# A nanobody against a YwqK family antitoxin

The starting design was a 125-residue nanobody (VHH) with no reliably modelled position on its target, a YwqK family antitoxin from a Eubacteriales toxin-antitoxin system. All structures and binding outcomes here were computed, and none was measured in an assay.

Target sequence: MERTAIDEAIILKKGINFDNLAFEYCSDRILDNYEENGGKPFTGITYELYDNGRISYYCYYVNGFSEGDFVKFYKDGTIRSISKMKRGKCTEETEWYQDGKIKEKGIYNCGICLSNEKWDEQGNLVYEKVSPTESEMLLIKKLSSVNYE

Starting nanobody: QVQLVESGGGSVQAGGSLRLSCAASGQTRRIAYLGWFRQAPGKEREGVAALDRFGSIRYYADSVKGRFTVSLDNAKNTVYLQMNSLKPEDTALYYCAATRVFSPGSYSPSDYDYWGQGTQVTVSA

The two are predicted to dock like this:
Amino acid sequence: MERTAIDEAIILKKGINFDNLAFEYCSDRILDNYEENGGKPFTGITYELYDNGRISYYCYYVNGFSEGDFVKFYKDGTIRSISKMKRGKCTEETEWYQDGKIKEKGIYNCGICLSNEKWDEQGNLVYEKVSPTESEMLLIKKLSSVNYE
Amino acid sequence: QVQLVESGGGSVQAGGSLRLSCAASGQTRRIAYLGWFRQAPGKEREGVAALDRFGSIRYYADSVKGRFTVSLDNAKNTVYLQMNSLKPEDTALYYCAATRVFSPGSYSPSDYDYWGQGTQVTVSA
């Protein structure tokens, strides 16, 4: 995964602060206003700010669900993580230390971790999950059959 | 603007129980996940339990499974952590935390935007 992001000035200009968005009733779907005020499914970029005014993350949305890049930052503006989103679910995530060394990689399906690797600041692999557990495999099968409805 | 206030900490002997509460106020309609975290002396902050805004449980740390229960009372905007069969290694400062956007690994401290000041739990042998 390439460690690149949209320029902060562009996000601030074209995005919308999450303070102006709302959840749909009983749903993870994001609306551009409260549902009772006629809010519609949000399509665009949202962000939030650290107390120092720098962007803490930005995320793409399509019809109220995250889709595409979800990028998080350290307070100094360097990239902390990039997640690939598909209809509100993360499929892949990479996290780096502030100096740019890799910290964590994860692969997911239906919100369940398929594989994960973590490194310490010296670059040593300190954790590895190579496949789902048996119970996780069963849950993935359940969620996959339901999600097609 | 979300405020989180923890309560219910204290000292207890090993094998005892405590129930932590976290009252949320402010823009709570924009919260996606809530969770409990803890930090023992000399250790990094770690996730303990998390649930989504509907009360569905998303995470328990392996070290607390079967002993701790997280729950949500939507009417009171309050998250609870019932801690049973407490052990000395559960001694830590316990934090309530919230985030407004779902993210992979939402059990990591770095994924949470709002934090309480913490409540101390001390378990003596």

Residues are numbered sequentially along each chain, without an antibody numbering scheme. Each design made one replacement in the working design, meaning the best one so far.

## Serines of CDR3 and an arginine of CDR1

S110T added a methyl group to the binder's Ser110 in CDR3, whose contacts were unknown. Taken alone, the variant was predicted to bind about as tightly as the working design. Its placement remained uncertain, and the replacement was not kept.

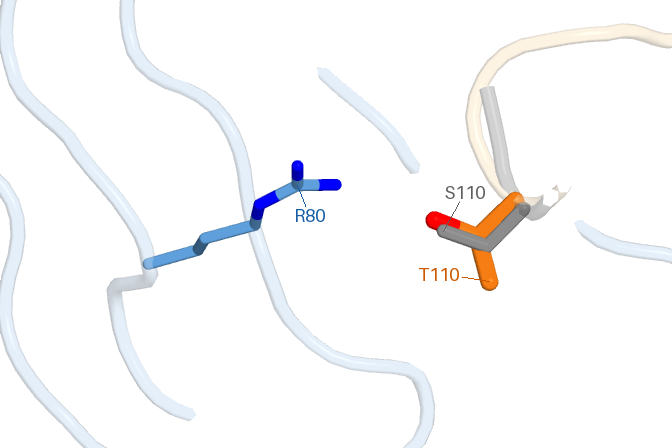
S110T near target Arg80, with the old binder laid onto the new pose and the old side chain in gray, the new one in orange and target residues in blue. In every panel, a dashed line is a polar contact in that particular model; the text follows the consensus of the predictions, so the two can differ.

S103G removed the side chain of the binder's Ser103, also without known partners. No appreciable effect on affinity was expected. Glycine makes a loop more flexible, but the complex was still poorly defined, and serine stayed.

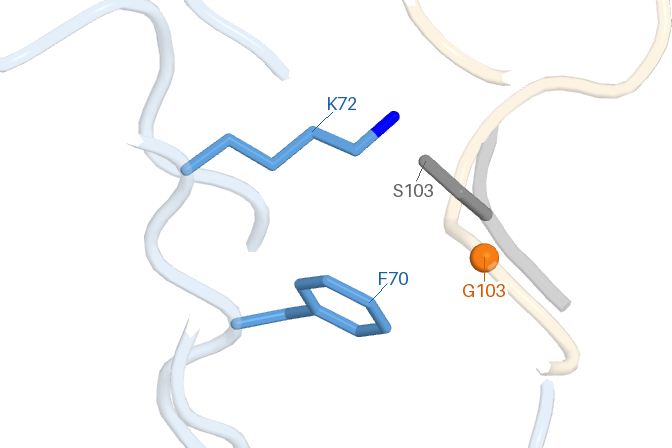
S103G with target Phe70 and Lys72.

R30E reversed the charge of the binder's Arg30 in CDR1, for which no contacts could be assigned. In the model, the binder held the target about as firmly as before. Glu30 formed a hydrogen bond to target Tyr34, but this brought no clear advantage, and arginine was retained.

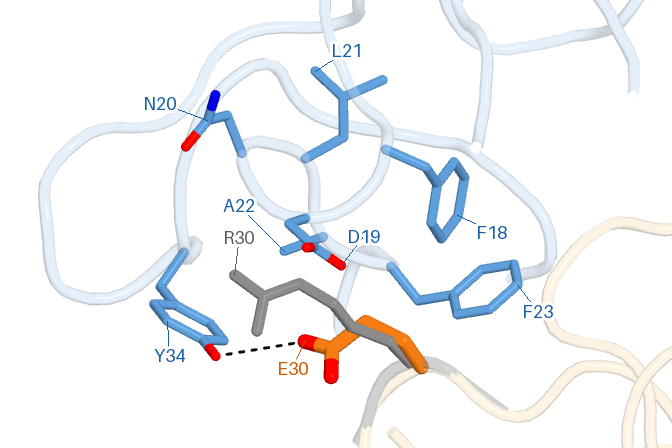
R30E with target Phe18, Asp19, Phe23 and Tyr34.

## Along the CDR3 loop

R100V exchanged the binder's Arg100, whose partners were likewise unknown, for a small hydrophobic residue. With valine in place, the binder was predicted to underperform the working design. Neither version had a dependable pose to explain the loss, and the replacement was dropped.

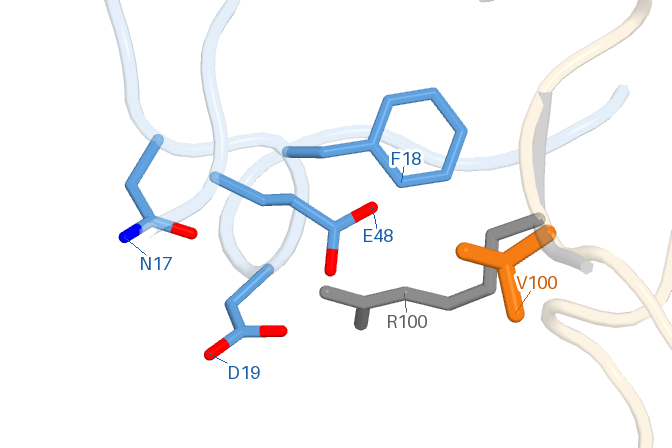
R100V with target Phe18, Asp19 and Glu48.

R100E put a negative charge in place of the same arginine. The target was expected to be bound less well than by the working design. The pose was again unresolved, but losses with both a neutral and an acidic residue suggested that arginine's charge or reach mattered. Arg100 stayed.

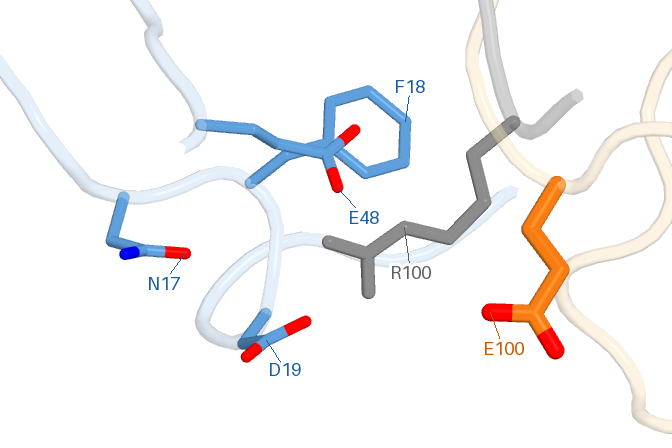
R100E with target Phe18, Asp19 and Glu48.

S103P introduced a rigid ring at the binder's Ser103, still without assigned contacts. Predicted binding was essentially unchanged. Pro103 made no persistent contact with the target and was not adopted. In this poorly placed binder, neither loosening nor stiffening the position had mattered.

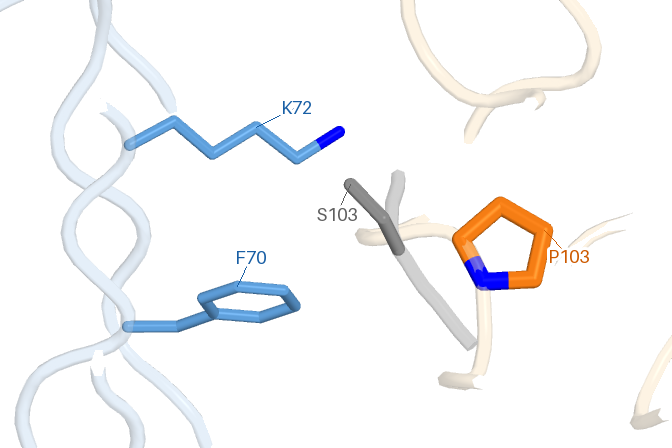
S103P with target Phe70 and Lys72.

P104R replaced the binder's Pro104, which had no established partners, with a long, positively charged side chain. The variant was predicted to bind more tightly than the working design. Arg104 lay against target Glu93 and formed salt bridges with Glu93, Glu95 and Glu104, all on the target's strands. Arginine's guanidinium group can engage several carboxylates, so this acidic cluster probably gave the loop an anchor. This became the working design.

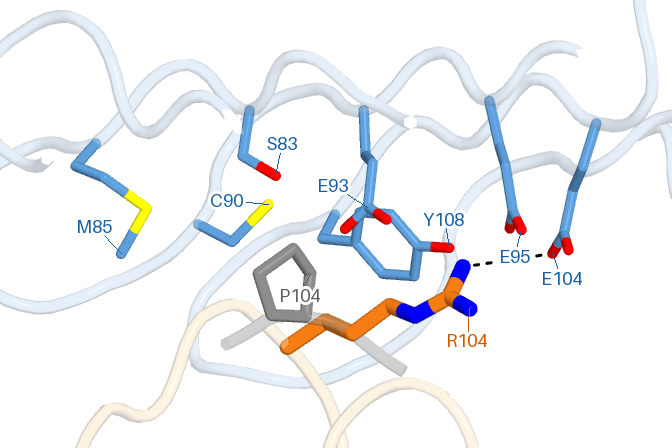
P104R with target Glu93, Glu95, Glu104 and Tyr108.

## The region around target Phe18 and Asp19

R30S shortened the binder's Arg30, which now rested against target Asp19 and hydrogen-bonded to the backbone of Asp19 and Leu21. The predicted effect on affinity was beneficial. Ser30 nestled against Phe18, in a target helix. Elsewhere in the binder, Gln1 gained a backbone hydrogen bond to Asp19, Gln27 met that same residue, and Arg104 reached target Tyr108. The small side chain may have let neighboring residues settle closer, outweighing the lost hydrogen bonds. Ser30 was carried forward.

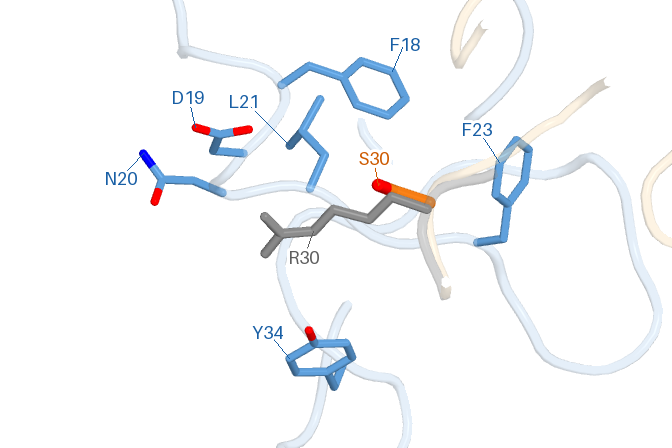
R30S with target Phe18, Asp19, Leu21 and Phe23.

R100Y placed an aromatic ring at the binder's Arg100, which in this pose touched target Phe18 and Glu48 and formed salt bridges with Asp19 and Glu48. The modelled binder held the target less firmly. Tyr100 lay against target Glu48 and Tyr57 but could not form salt bridges. The binder's Arg29 and Arg104 gained hydrogen bonds, while Arg29 lost its salt bridge to target Glu36, and Gln1 and Ala32 lost their contacts. As with valine and glutamate, removing the positive charge was a likely cause. The replacement was discarded.

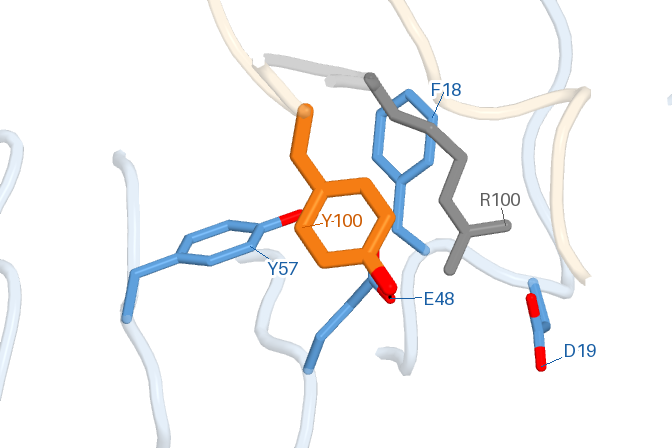
R100Y with target Phe18, Asp19, Glu48 and Tyr57.

## The acidic patches and target Phe23

R104P restored the binder's original proline, removing an arginine that touched target Cys90 and Tyr108 and paired with the glutamate cluster. With proline in place, the binder was predicted to fall short of the working design. It no longer had a reliable pose, even with Ser30 present, which supported the idea of Arg104 as an anchor. Arginine was kept.

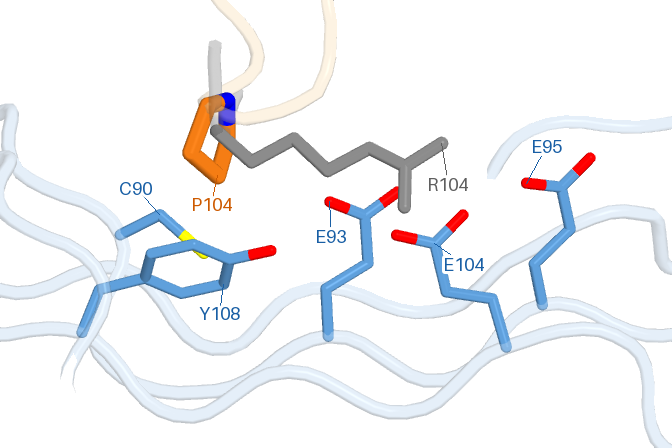
R104P with target Cys90, Glu93, Glu95, Glu104 and Tyr108.

A32I enlarged the binder's Ala32, which sat against Phe23 in a target loop. The target was expected to be bound more weakly. Ile32 still touched Phe23, but the binder's Gln1 lost its hydrogen bond to target Asp19, and Arg104 lost its salt bridge to Glu95. The branched side chain may have nudged the binder out of position, at a cost not repaid by the easing of a like-charge approach between binder Asp113 and target Glu48. Alanine stayed.

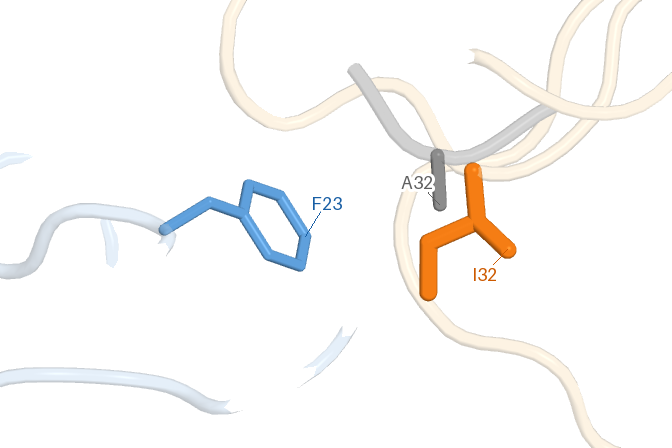
A32I with target Phe23.

R100P substituted proline for the binder's Arg100, the partner of target Phe18, Asp19 and Glu48. Predicted binding was severely impaired, and the model could no longer place the binder with confidence. Proline lacked the positive charge, like every other replacement here, and its constrained backbone may also have distorted CDR3. It was not kept.

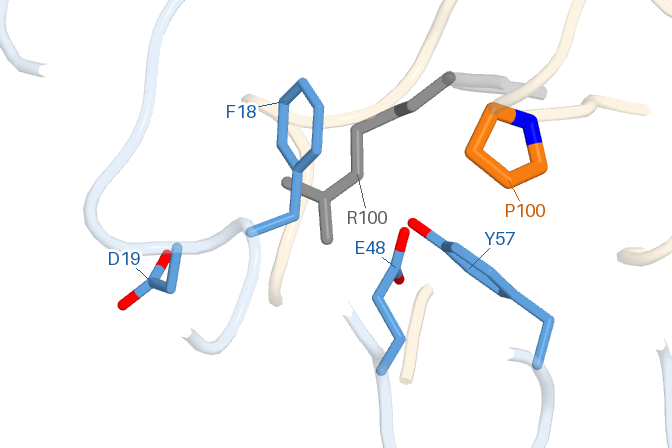
R100P with target Phe18, Asp19, Glu48 and Tyr57.

## CDR3 over the target's strands

F102P replaced the binder's Phe102, which only grazed target Phe70 and Met85. The variant was predicted to bind more tightly than the working design. Pro102 brushed the same residues just as lightly, so the contacts did not explain the gain, although proline may have steadied a suitable loop shape. Pro102 joined the working design.

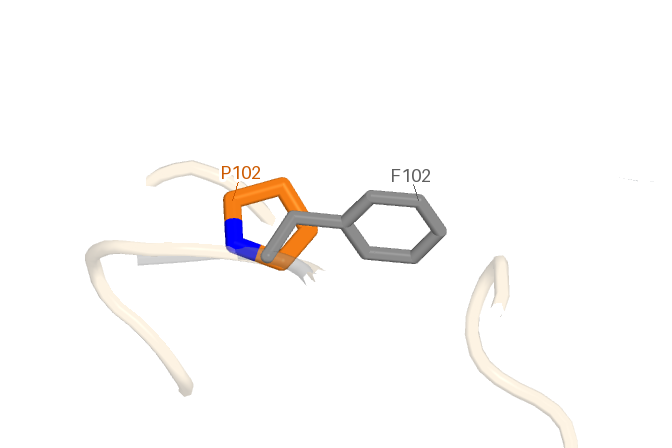
F102P, with no target residue close enough to be drawn.

R104L put a hydrophobic residue in place of the binder's Arg104, with its salt bridges to the glutamates and its contacts with target Cys90 and Tyr108. The expected effect on affinity was strongly detrimental. Leu104 only skimmed Cys90. The binder's Pro102 now met target Phe23 and Asp28, but Val101 left target Phe18, and Ser103 lost both Phe70 and a hydrogen bond to Glu93. Like proline, leucine offered the acidic cluster no charge, which probably let the loop slip. Arg104 remained.

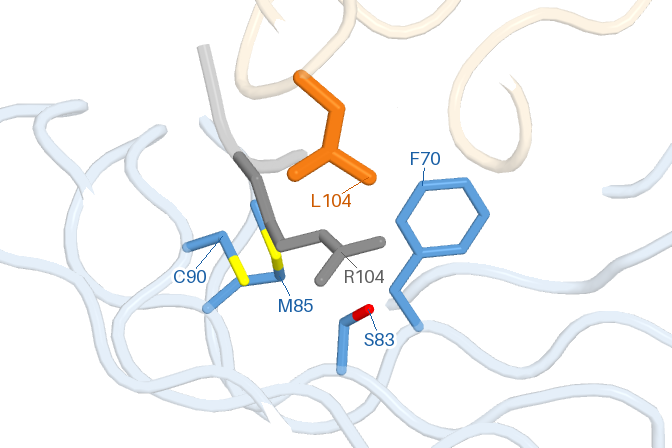
R104L with target Phe70, Ser83, Met85 and Cys90, the old binder laid onto the new pose.

V101I added one carbon to the binder's Val101, which sat among target Phe18, Tyr57, Cys59 and Phe70. In the model, the binder held the target more firmly. Ile101 kept those contacts and reached target Tyr61, while the binder's Ser110 gained a backbone hydrogen bond to target Arg80. Isoleucine probably filled this largely aromatic pocket more completely, and it was adopted.

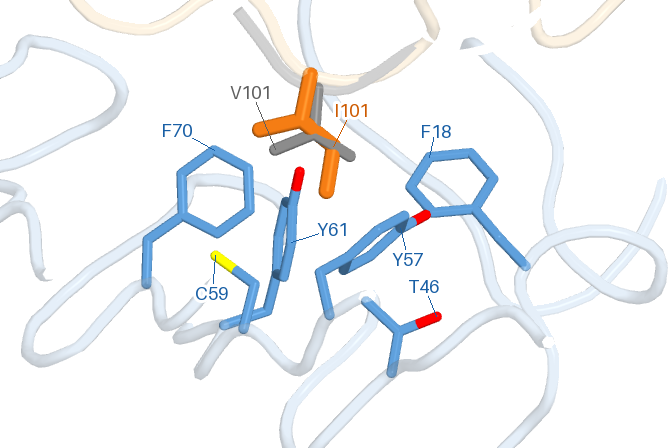
V101I with target Phe18, Tyr57, Cys59, Tyr61 and Phe70.

## What the target wants from a binder

The best design combined R30S, V101I, F102P and P104R. It was predicted to bind far better than the starting nanobody, with moderate confidence in the modelled interface.

Final nanobody: QVQLVESGGGSVQAGGSLRLSCAASGQTRSIAYLGWFRQAPGKEREGVAALDRFGSIRYYADSVKGRFTVSLDNAKNTVYLQMNSLKPEDTALYYCAATRIPSRGSYSPSDYDYWGQGTQVTVSA

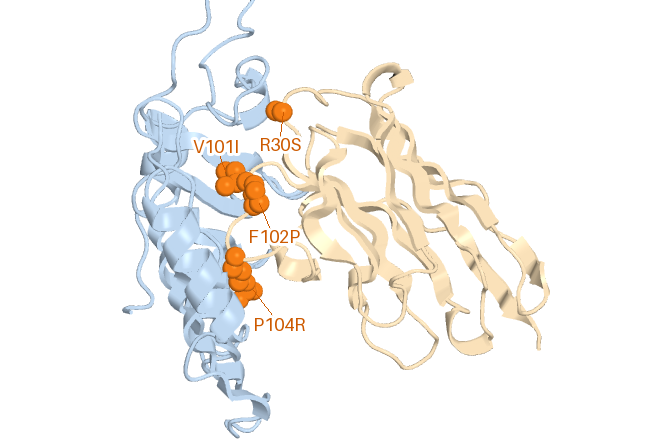
The final complex, with the target in pale blue, the binder in pale orange and the side chains that differ from the start as orange spheres.

The predictions favored a hydrophobic residue flanked by positive charges in the binder's CDR3. Arg100 paired with target Asp19 and Glu48, and Arg104 with target Glu93, Glu95 and Glu104. Between them, isoleucine at 101 suited the pocket of target Phe18, Tyr57, Cys59, Tyr61 and Phe70, and proline was preferred to phenylalanine at 102. In CDR1, small residues were favored: Ser30 against target Phe18 and Ala32 against target Phe23.

Other binder residues supported the modelled interface but were never varied. Arg29 paired with target Glu36, Arg53 and Phe54 of CDR2 met the target loop from Phe23 to Ser27, and Tyr114 hydrogen-bonded to target Glu48. Binder Ser103 and Ser110 also ended up making hydrogen bonds, so their early tolerance of replacement may not hold in this pose.

Above all, the predictions argued against removing the positive charge at binder position 100 or 104, and also against added bulk at 32. Binder Asp111 and Asp113 remained close to target Glu93 and Glu48, respectively, and whether relieving those like-charge approaches would help was not tested directly.